Engineer: The target is a DUF192 domain-containing protein from a Micrarchaeota archaeon, possibly just one domain of it, and the binder is a 70-residue minibinder.

Target sequence: MQCASILKNDRILWTALAAKTLFEKARGLMFRAKAIPLLFDFGRDGSRANAIHSIFCPVFDAVFLNERKRVVCIMENVKPFQLLLYSQKPCRFLIELPQGESRKVKMGDSLRWG

Starting binder: EFFKYSSEEQKEGMRNLEKEFKEIKTKGKLPEQIRMIYKIIYEAMAPGGGKFSPEQKEFWKKFKKLVESQ

Backbone model:
């Protein structure tokens, strides 16, 4: 997987691994003892179609972004063994993070990478 | 390093999963992501599941049955 630096106001918040393949996206944080920063691109805006899971995952924070890379949903402390979690607003991108790291952003923030 | 969960977290997760599968069954479509999750766990369990706790193996047994019943 390739690394991506995720920035807010020209400050690097995280260096994340980019999950590209269907397998990489489905595996995500599965079987890890601790969450690491991961960046997902669902390909287009969606809600229920862009659901995530936490089956066999550690606790993590999830930040959902729309097609314009603005934060539209934040889930703190996602519990393990959830199957269909999704943003209430359309989203295209997801950042999975170590617990507590989502506090570095707020609803409506614009992020950059790549 | 491998993750650990409390028994209560796994029980709650299994209850949520059963609810979600009932909704999927009434819609008649199993999302591709769920089949991929199944395959990932199946392969991880293949060496006899030695790194999984008994509670995690029980969760897998129920999850496997739910997916295969589709």
């Amino acid at each position: 997987m390739q690394c991506a630096s995720i920035l807010k106001n020209d400050r690097i918040l995280w260096t994340a691994l980019a999950a590209k393949t269907l397998f990489e996206k489905a595996r995500g944080l599965m079987f890890r003892a601790k969450a690491i920063p991961l960046l997902f691109d669902f390909g287009r805006d969606g809600s229920r179609a862009n659901a995530i899971h936490s089956i066999f995952c550690p606790v993590f924070d999830a930040v959902f972004l729309n097609e314009r890379k603005r934060v539209v949903c934040i889930m703190e402390n996602v519990k393990p063994f959830q199957l269909l979690l999704y943003s209430q607003k359309p989203c295209r991108f997801l950042i999975e993070l170590p617990q507590g790291e989502s506090r570095k952003v707020k609803m409506g923030d614009s992020l950059r990478w790549g | 390093e491998f993750f650990k969960y409390s028994s209560e977290e796994q029980k709650e997760g299994m209850r949520n999963l059963e609810k979600e599968f009932k909704e999927i069954k009434t819609k008649g479509k199993l999302p591709e992501q769920i089949r991929m999750i199944y395959k990932i766990i199946y392969e991880a369990m293949a060496p006899g599941g030695g790194k999984f706790s008994p509670e995690q193996k029980e969760f897998w047994k129920k999850f496997k049955k739910l997916v295969e019943s589709q």

What is the site like?

Analyst: It is largely hydrophobic: a helical stretch around target F23 and A26, plus loops carrying F31, I55, F56, P80, F81 and L83, with a few basic residues such as K79. All the structures and binding effects we discuss are computed predictions, not measurements.

Engineer: What does M45L do in the binder's second helix?

Analyst: Predicted affinity is lower. The methionine only grazes target F56, and leucine makes no stable contact, perhaps because it has less reach. The salt bridge from binder E12 to target K79 also disappears.

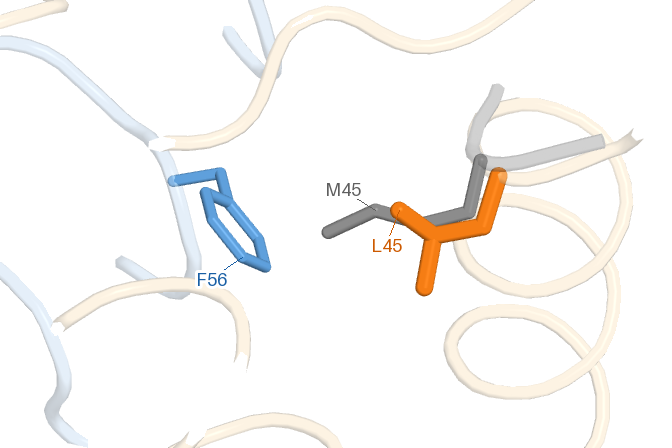
M45L beside target F56, with the old side chain gray, the new one orange and target residues blue. Each close-up shows one of several predicted models, with close polar atoms joined by dashes; the text counts only contacts that most of the models share.

Engineer: And Q33M with I41V, in the same helix?

Analyst: The pair is expected to enhance affinity, and this design becomes the parent sequence. Glutamine only brushes target A51 and H53, whereas methionine lies against K25, A26 and H53. The smaller valine keeps target F56 but gives up M30. The added nonpolar packing at position 33 may explain the gain, though neither substitution is tested alone.

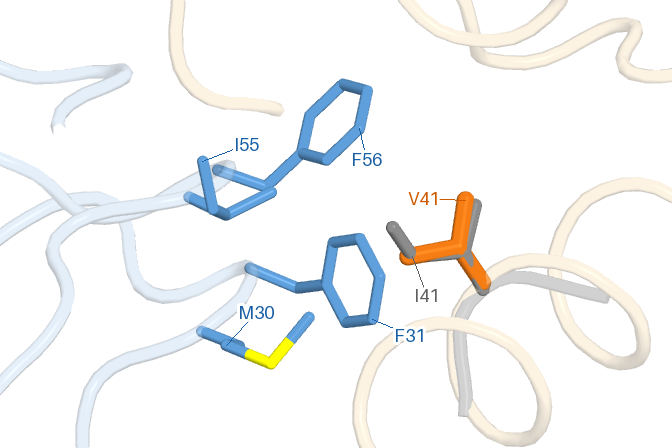
I41V with target M30, F31, I55 and F56.

Engineer: What about Y5F, in the binder's opening loop?

Analyst: The predicted effect is negative. Both rings sit among target F56, C57, P80 and F81, but the hydrogen bonds to the backbone of F56 and C57 are lost. The tyrosine hydroxyl probably anchors the ring by pairing with exposed backbone groups.

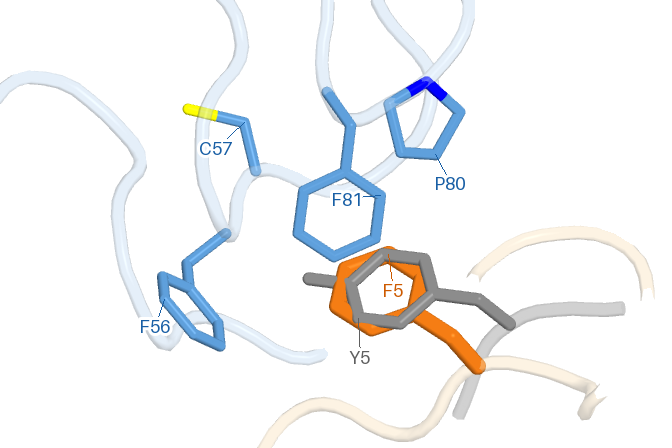
Y5F among target F56, C57, P80 and F81.

Engineer: How does K29Y fare, in the loop after the first helix?

Analyst: That design is less likely to bind, by the model. Neither residue holds a target contact, so there is no direct explanation. Elsewhere, binder E9 leaves target P80 and binder K27 approaches the similarly charged target R48, which might contribute.

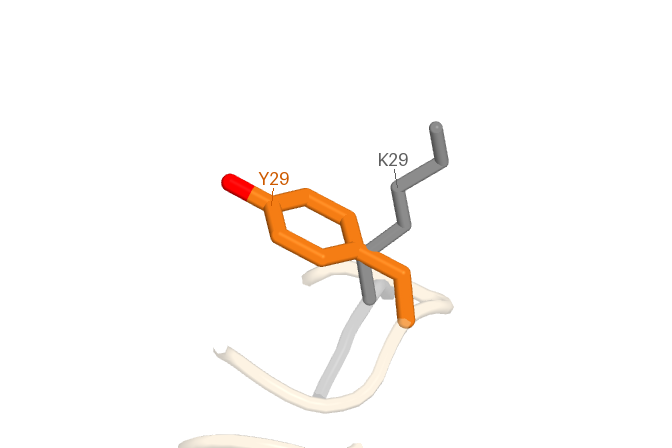
K29Y, with the old binder overlaid on the new pose and no target residue near enough to draw.

Engineer: What happens with F2L?

Analyst: It is expected to reduce affinity. Either side chain touches target F31, so the contacts say little, although binder E9 again leaves target P80. An aromatic ring may suit the target's phenylalanine better than leucine does.

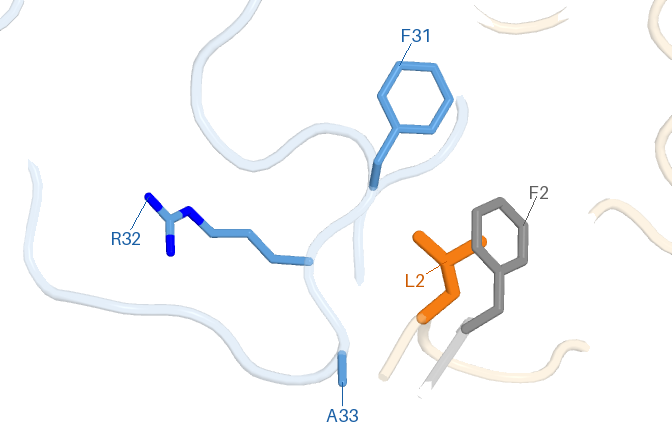
F2L near target F31, R32 and A33.

Engineer: Suppose I24V in the first helix comes with F59I in the third?

Analyst: Predicted affinity drops. Position 24 loses target L84 and merely skims L83, while position 59 keeps target F56 and F81 but loses I55. Both side chains shrink and plausibly fill the interface less well, and their effects cannot be separated here.

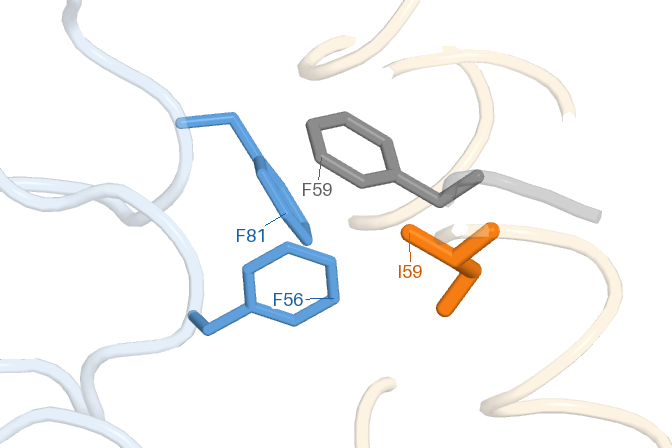
F59I with target F56 and F81, the old binder overlaid on the new pose.

Engineer: What of two loop substitutions, F3G and F52Y?

Analyst: The predicted effect is strongly negative. Position 3 stays in marginal contact with target R32 and A33. Binder F52 rests against target F31 and F56, whereas tyrosine there has no lasting contact. A hydroxyl may be unwelcome in that aromatic patch, and glycine may loosen the opening loop.

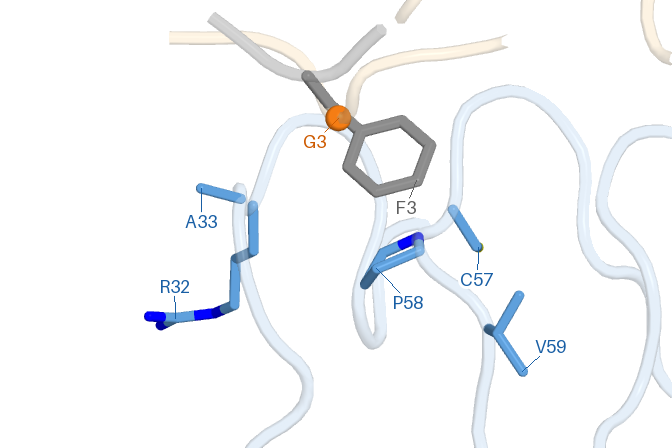
F3G near target R32, A33, C57, P58 and V59.

Engineer: And F59L by itself?

Analyst: By the model, binding is less likely. Like isoleucine, leucine retains target F56 and F81 but misses I55, and binder Y5 loses its hydrogen bond to the target F56 backbone. Hydrophobicity alone seems insufficient here; phenylalanine's shape apparently lets it span the patch.

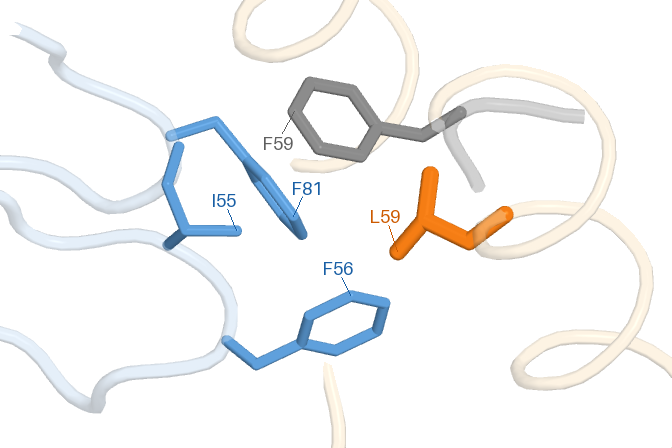
F59L with target I55, F56 and F81.

Engineer: What does M45L do now that the parent sequence carries Q33M and I41V?

Analyst: Predicted affinity is lower here too. The light touch on target F56 again vanishes, suggesting that flexible methionine fits this edge of the site better than branched leucine.

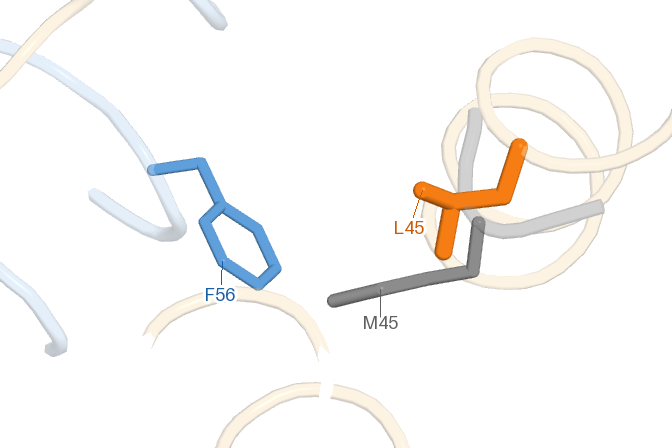
M45L next to target F56.

Engineer: How about M14I with Q56S?

Analyst: Predicted affinity is essentially unchanged, so the parent sequence stays. Binder position 14 has no stable target contact either way, and the short serine barely reaches target F56, which the glutamine leans on. New packing by binder L17 against target I55, F81 and Q82 may offset the losses.

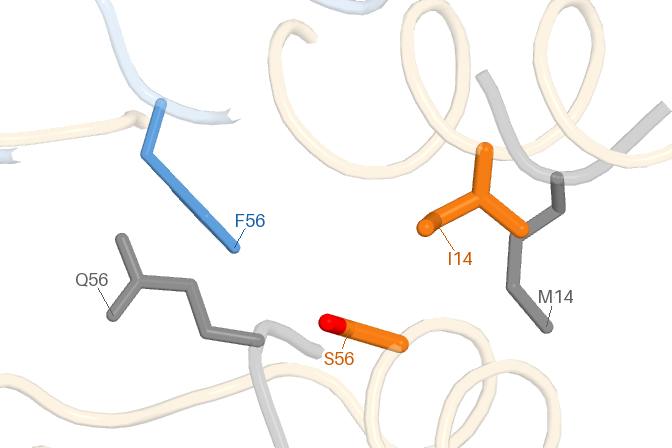
Q56S and M14I with target F56, the old binder overlaid on the new pose.

Engineer: And F3W together with F63I?

Analyst: This design is much less likely to bind, by the model. Tryptophan firms up a faint contact with target A33, but position 63 loses target L83, and nearby binder F59 comes away from target I55 and F56. A disturbed third helix could be responsible, though the bulky tryptophan cannot be ruled out.

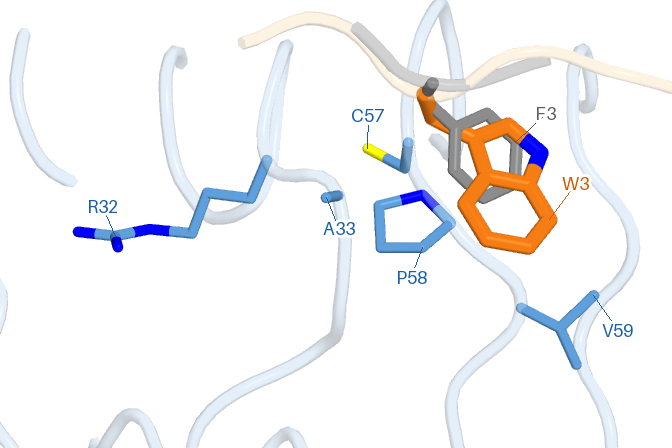
F3W near target R32, A33, C57, P58 and V59.

Engineer: What follows from replacing two glutamates, with E20A and E32S?

Analyst: Predicted affinity is higher, and both enter the parent sequence. Binder E20 hydrogen-bonds to the backbone of target L83 and L84; alanine gives that up but nestles against both leucines. Position 32 only grazes target L22, before and after. A small nonpolar residue may suit the leucines better than a charged one, but the gain belongs to the pair.

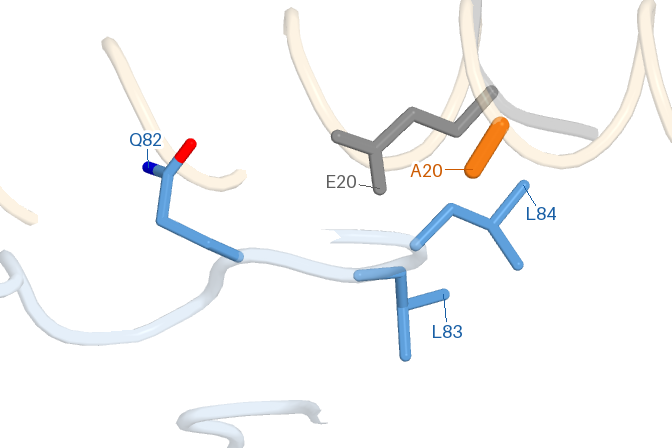
E20A beside target Q82, L83 and L84.

Engineer: What do E12M and I24R do in the first helix?

Analyst: They are expected to reduce affinity sharply. Methionine cannot keep the salt bridge to target K79, arginine abandons the packing against target L84, and neither finds another steady partner. Each appears to bring the wrong chemistry for its neighbour, though their shares are unknown.

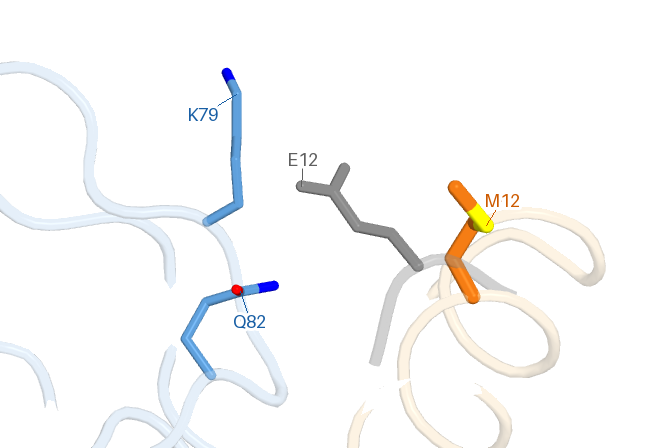
E12M with target K79 and Q82.

Engineer: And N16D with F59Y?

Analyst: The predicted effect is negative. Aspartate keeps a hydrogen bond to target Q82 and adds a salt bridge to K79, but tyrosine loses target I55 while retaining F56 and F81. Isoleucine and leucine at position 59 lose the same contact, which casts suspicion on F59Y without isolating it.

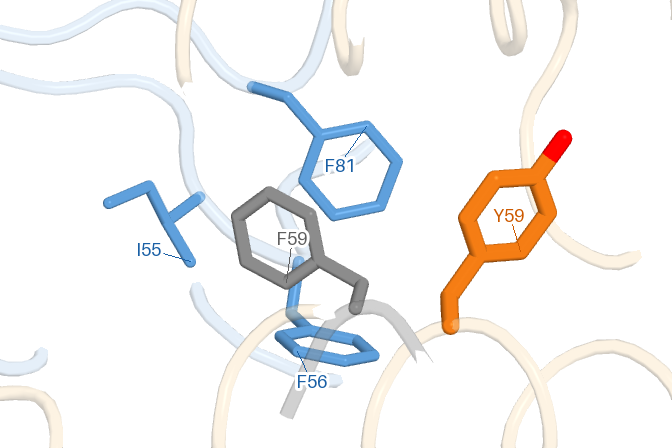
F59Y with target I55, F56 and F81.

Engineer: What about F3Y alone?

Analyst: It is expected to enhance affinity, and joins the parent sequence. Phenylalanine here touches target F31; tyrosine instead settles against target A33, P58, V59 and P80, and its backbone hydrogen-bonds to that of target R32. That bond does not involve the hydroxyl, so the benefit probably comes from a reseating of the ring and loop.

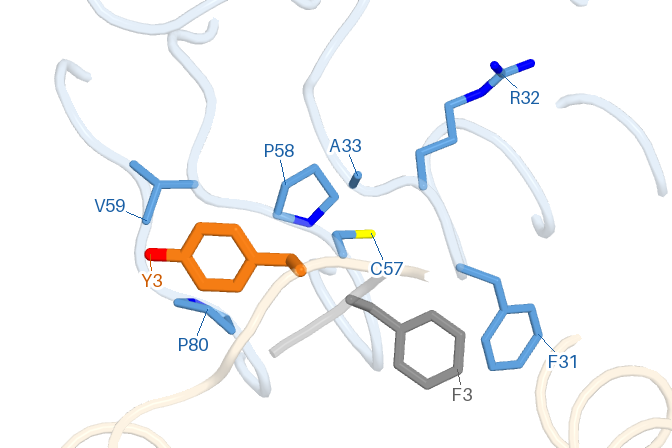
F3Y among target F31, R32, A33, P58, V59 and P80.

Engineer: With Y3 in place, how does Y5F fare?

Analyst: Predicted affinity falls again. The ring keeps its packing partners but loses the hydrogen bond to the target F56 backbone, and binder E12 parts from target K79. The same outcome in two backgrounds supports a role for this hydroxyl.

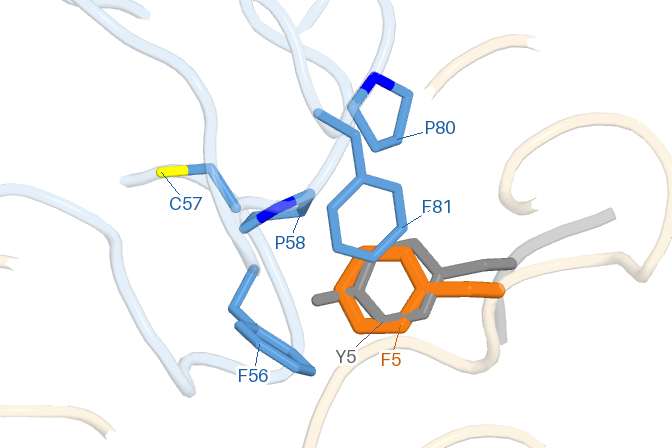
Y5F among target F56, C57, P58, P80 and F81.

Engineer: And E9Y combined with M45L?

Analyst: Binding is far less likely, by the model. In the parent sequence, E9 rests on target P80 and M45 brushes target F56. The variant cannot be placed reliably, so contacts offer no explanation. M45L is unfavorable alone in earlier designs, but the contribution of E9Y is unclear.

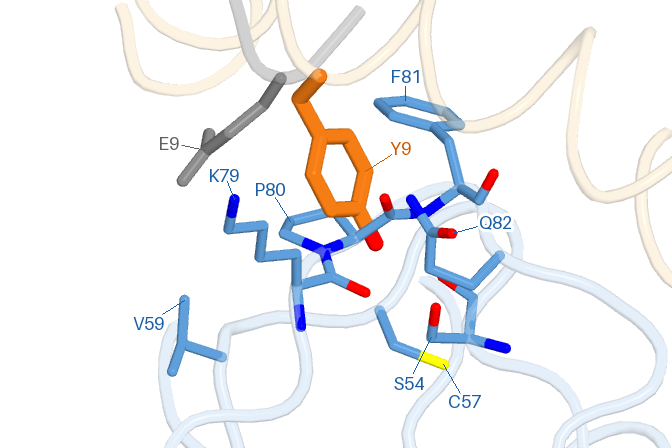
E9Y overlaid on the earlier design's pose, near target residues including K79, P80 and F81.

Engineer: What about larger side chains in the second helix, I37F and A44W?

Analyst: Predicted affinity is much lower. Phenylalanine keeps target H53 and I55 and adds M30, while tryptophan touches target F31 as alanine does. However, binder M33 loses target K25 and A26, and binder E12 loses its salt bridge. The combined bulk may shift a helix that already fits closely.

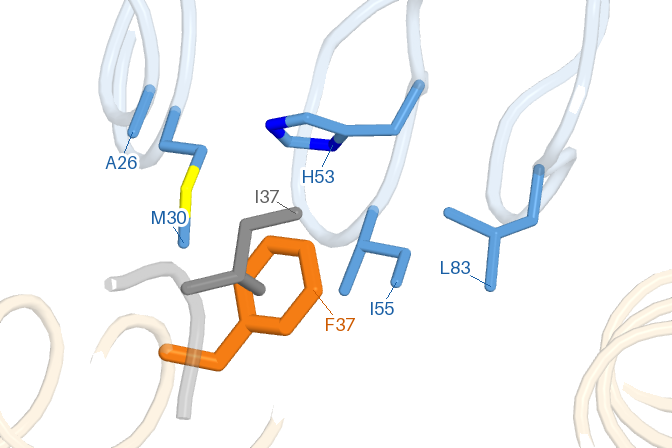
I37F with target A26, M30, H53, I55 and L83.

Engineer: And Y3F with L17K?

Analyst: The predicted effect is strongly negative. In the parent sequence, Y3 sits against target A33, P58, V59 and P80, and L17 skims target L83. The variant's placement is too uncertain to assign contacts. It reverses a favorable substitution and puts a charge near a hydrophobic surface, and either could matter.

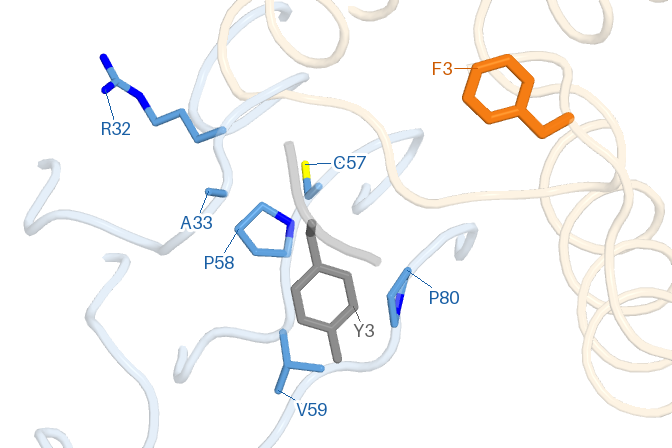
Y3F overlaid on the earlier design's pose, near target R32, A33, P58, V59 and P80.

Engineer: Which design is best overall?

Analyst: The one carrying F3Y, E20A, E32S, Q33M and I41V. Its predicted affinity is far higher than the starting binder's, and its interface is modelled with confidence.

Final binder: EFYKYSSEEQKEGMRNLEKAFKEIKTKGKLPSMIRMIYKIVYEAMAPGGGKFSPEQKEFWKKFKKLVESQ

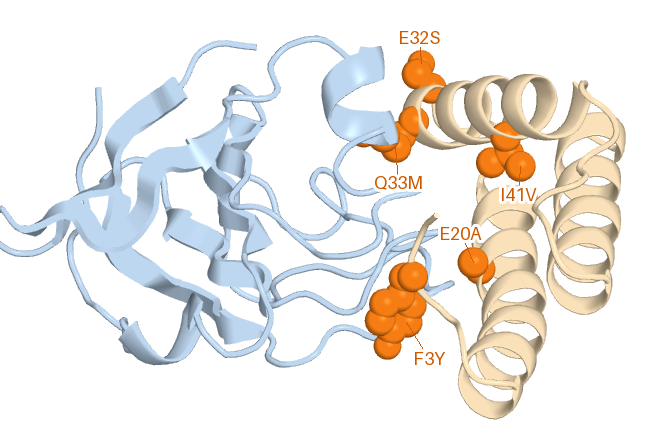
The final complex, with the target pale blue, the binder pale orange and the substituted side chains as orange spheres.

Engineer: So what does this target want from a binder?

Analyst: The predictions favor a closely fitted hydrophobic face. Binder M33, M36, I37, I40, V41 and A44 cover the target's helical stretch and its F31, I55 and F56. Phenylalanine is preferred at binder positions 2 and 59, and possibly 52 and 63, as is methionine at 45. Tyrosine is favored at binder position 3, where it reaches target P58, V59 and P80, and at 5, where it hydrogen-bonds to the target backbone. On the weaker evidence of paired substitutions, the predictions also favor nonpolar A20 and I24 by the target's L83 and L84, and acidic E12 opposite target K79.

They disfavor removing the binder's Y5 hydroxyl, giving up its F59 contact with target I55, and enlarging positions 37 and 44 together. Positive charges at binder positions 17 and 24 also look risky. An added contact or salt bridge does not ensure higher predicted affinity when packing elsewhere is lost.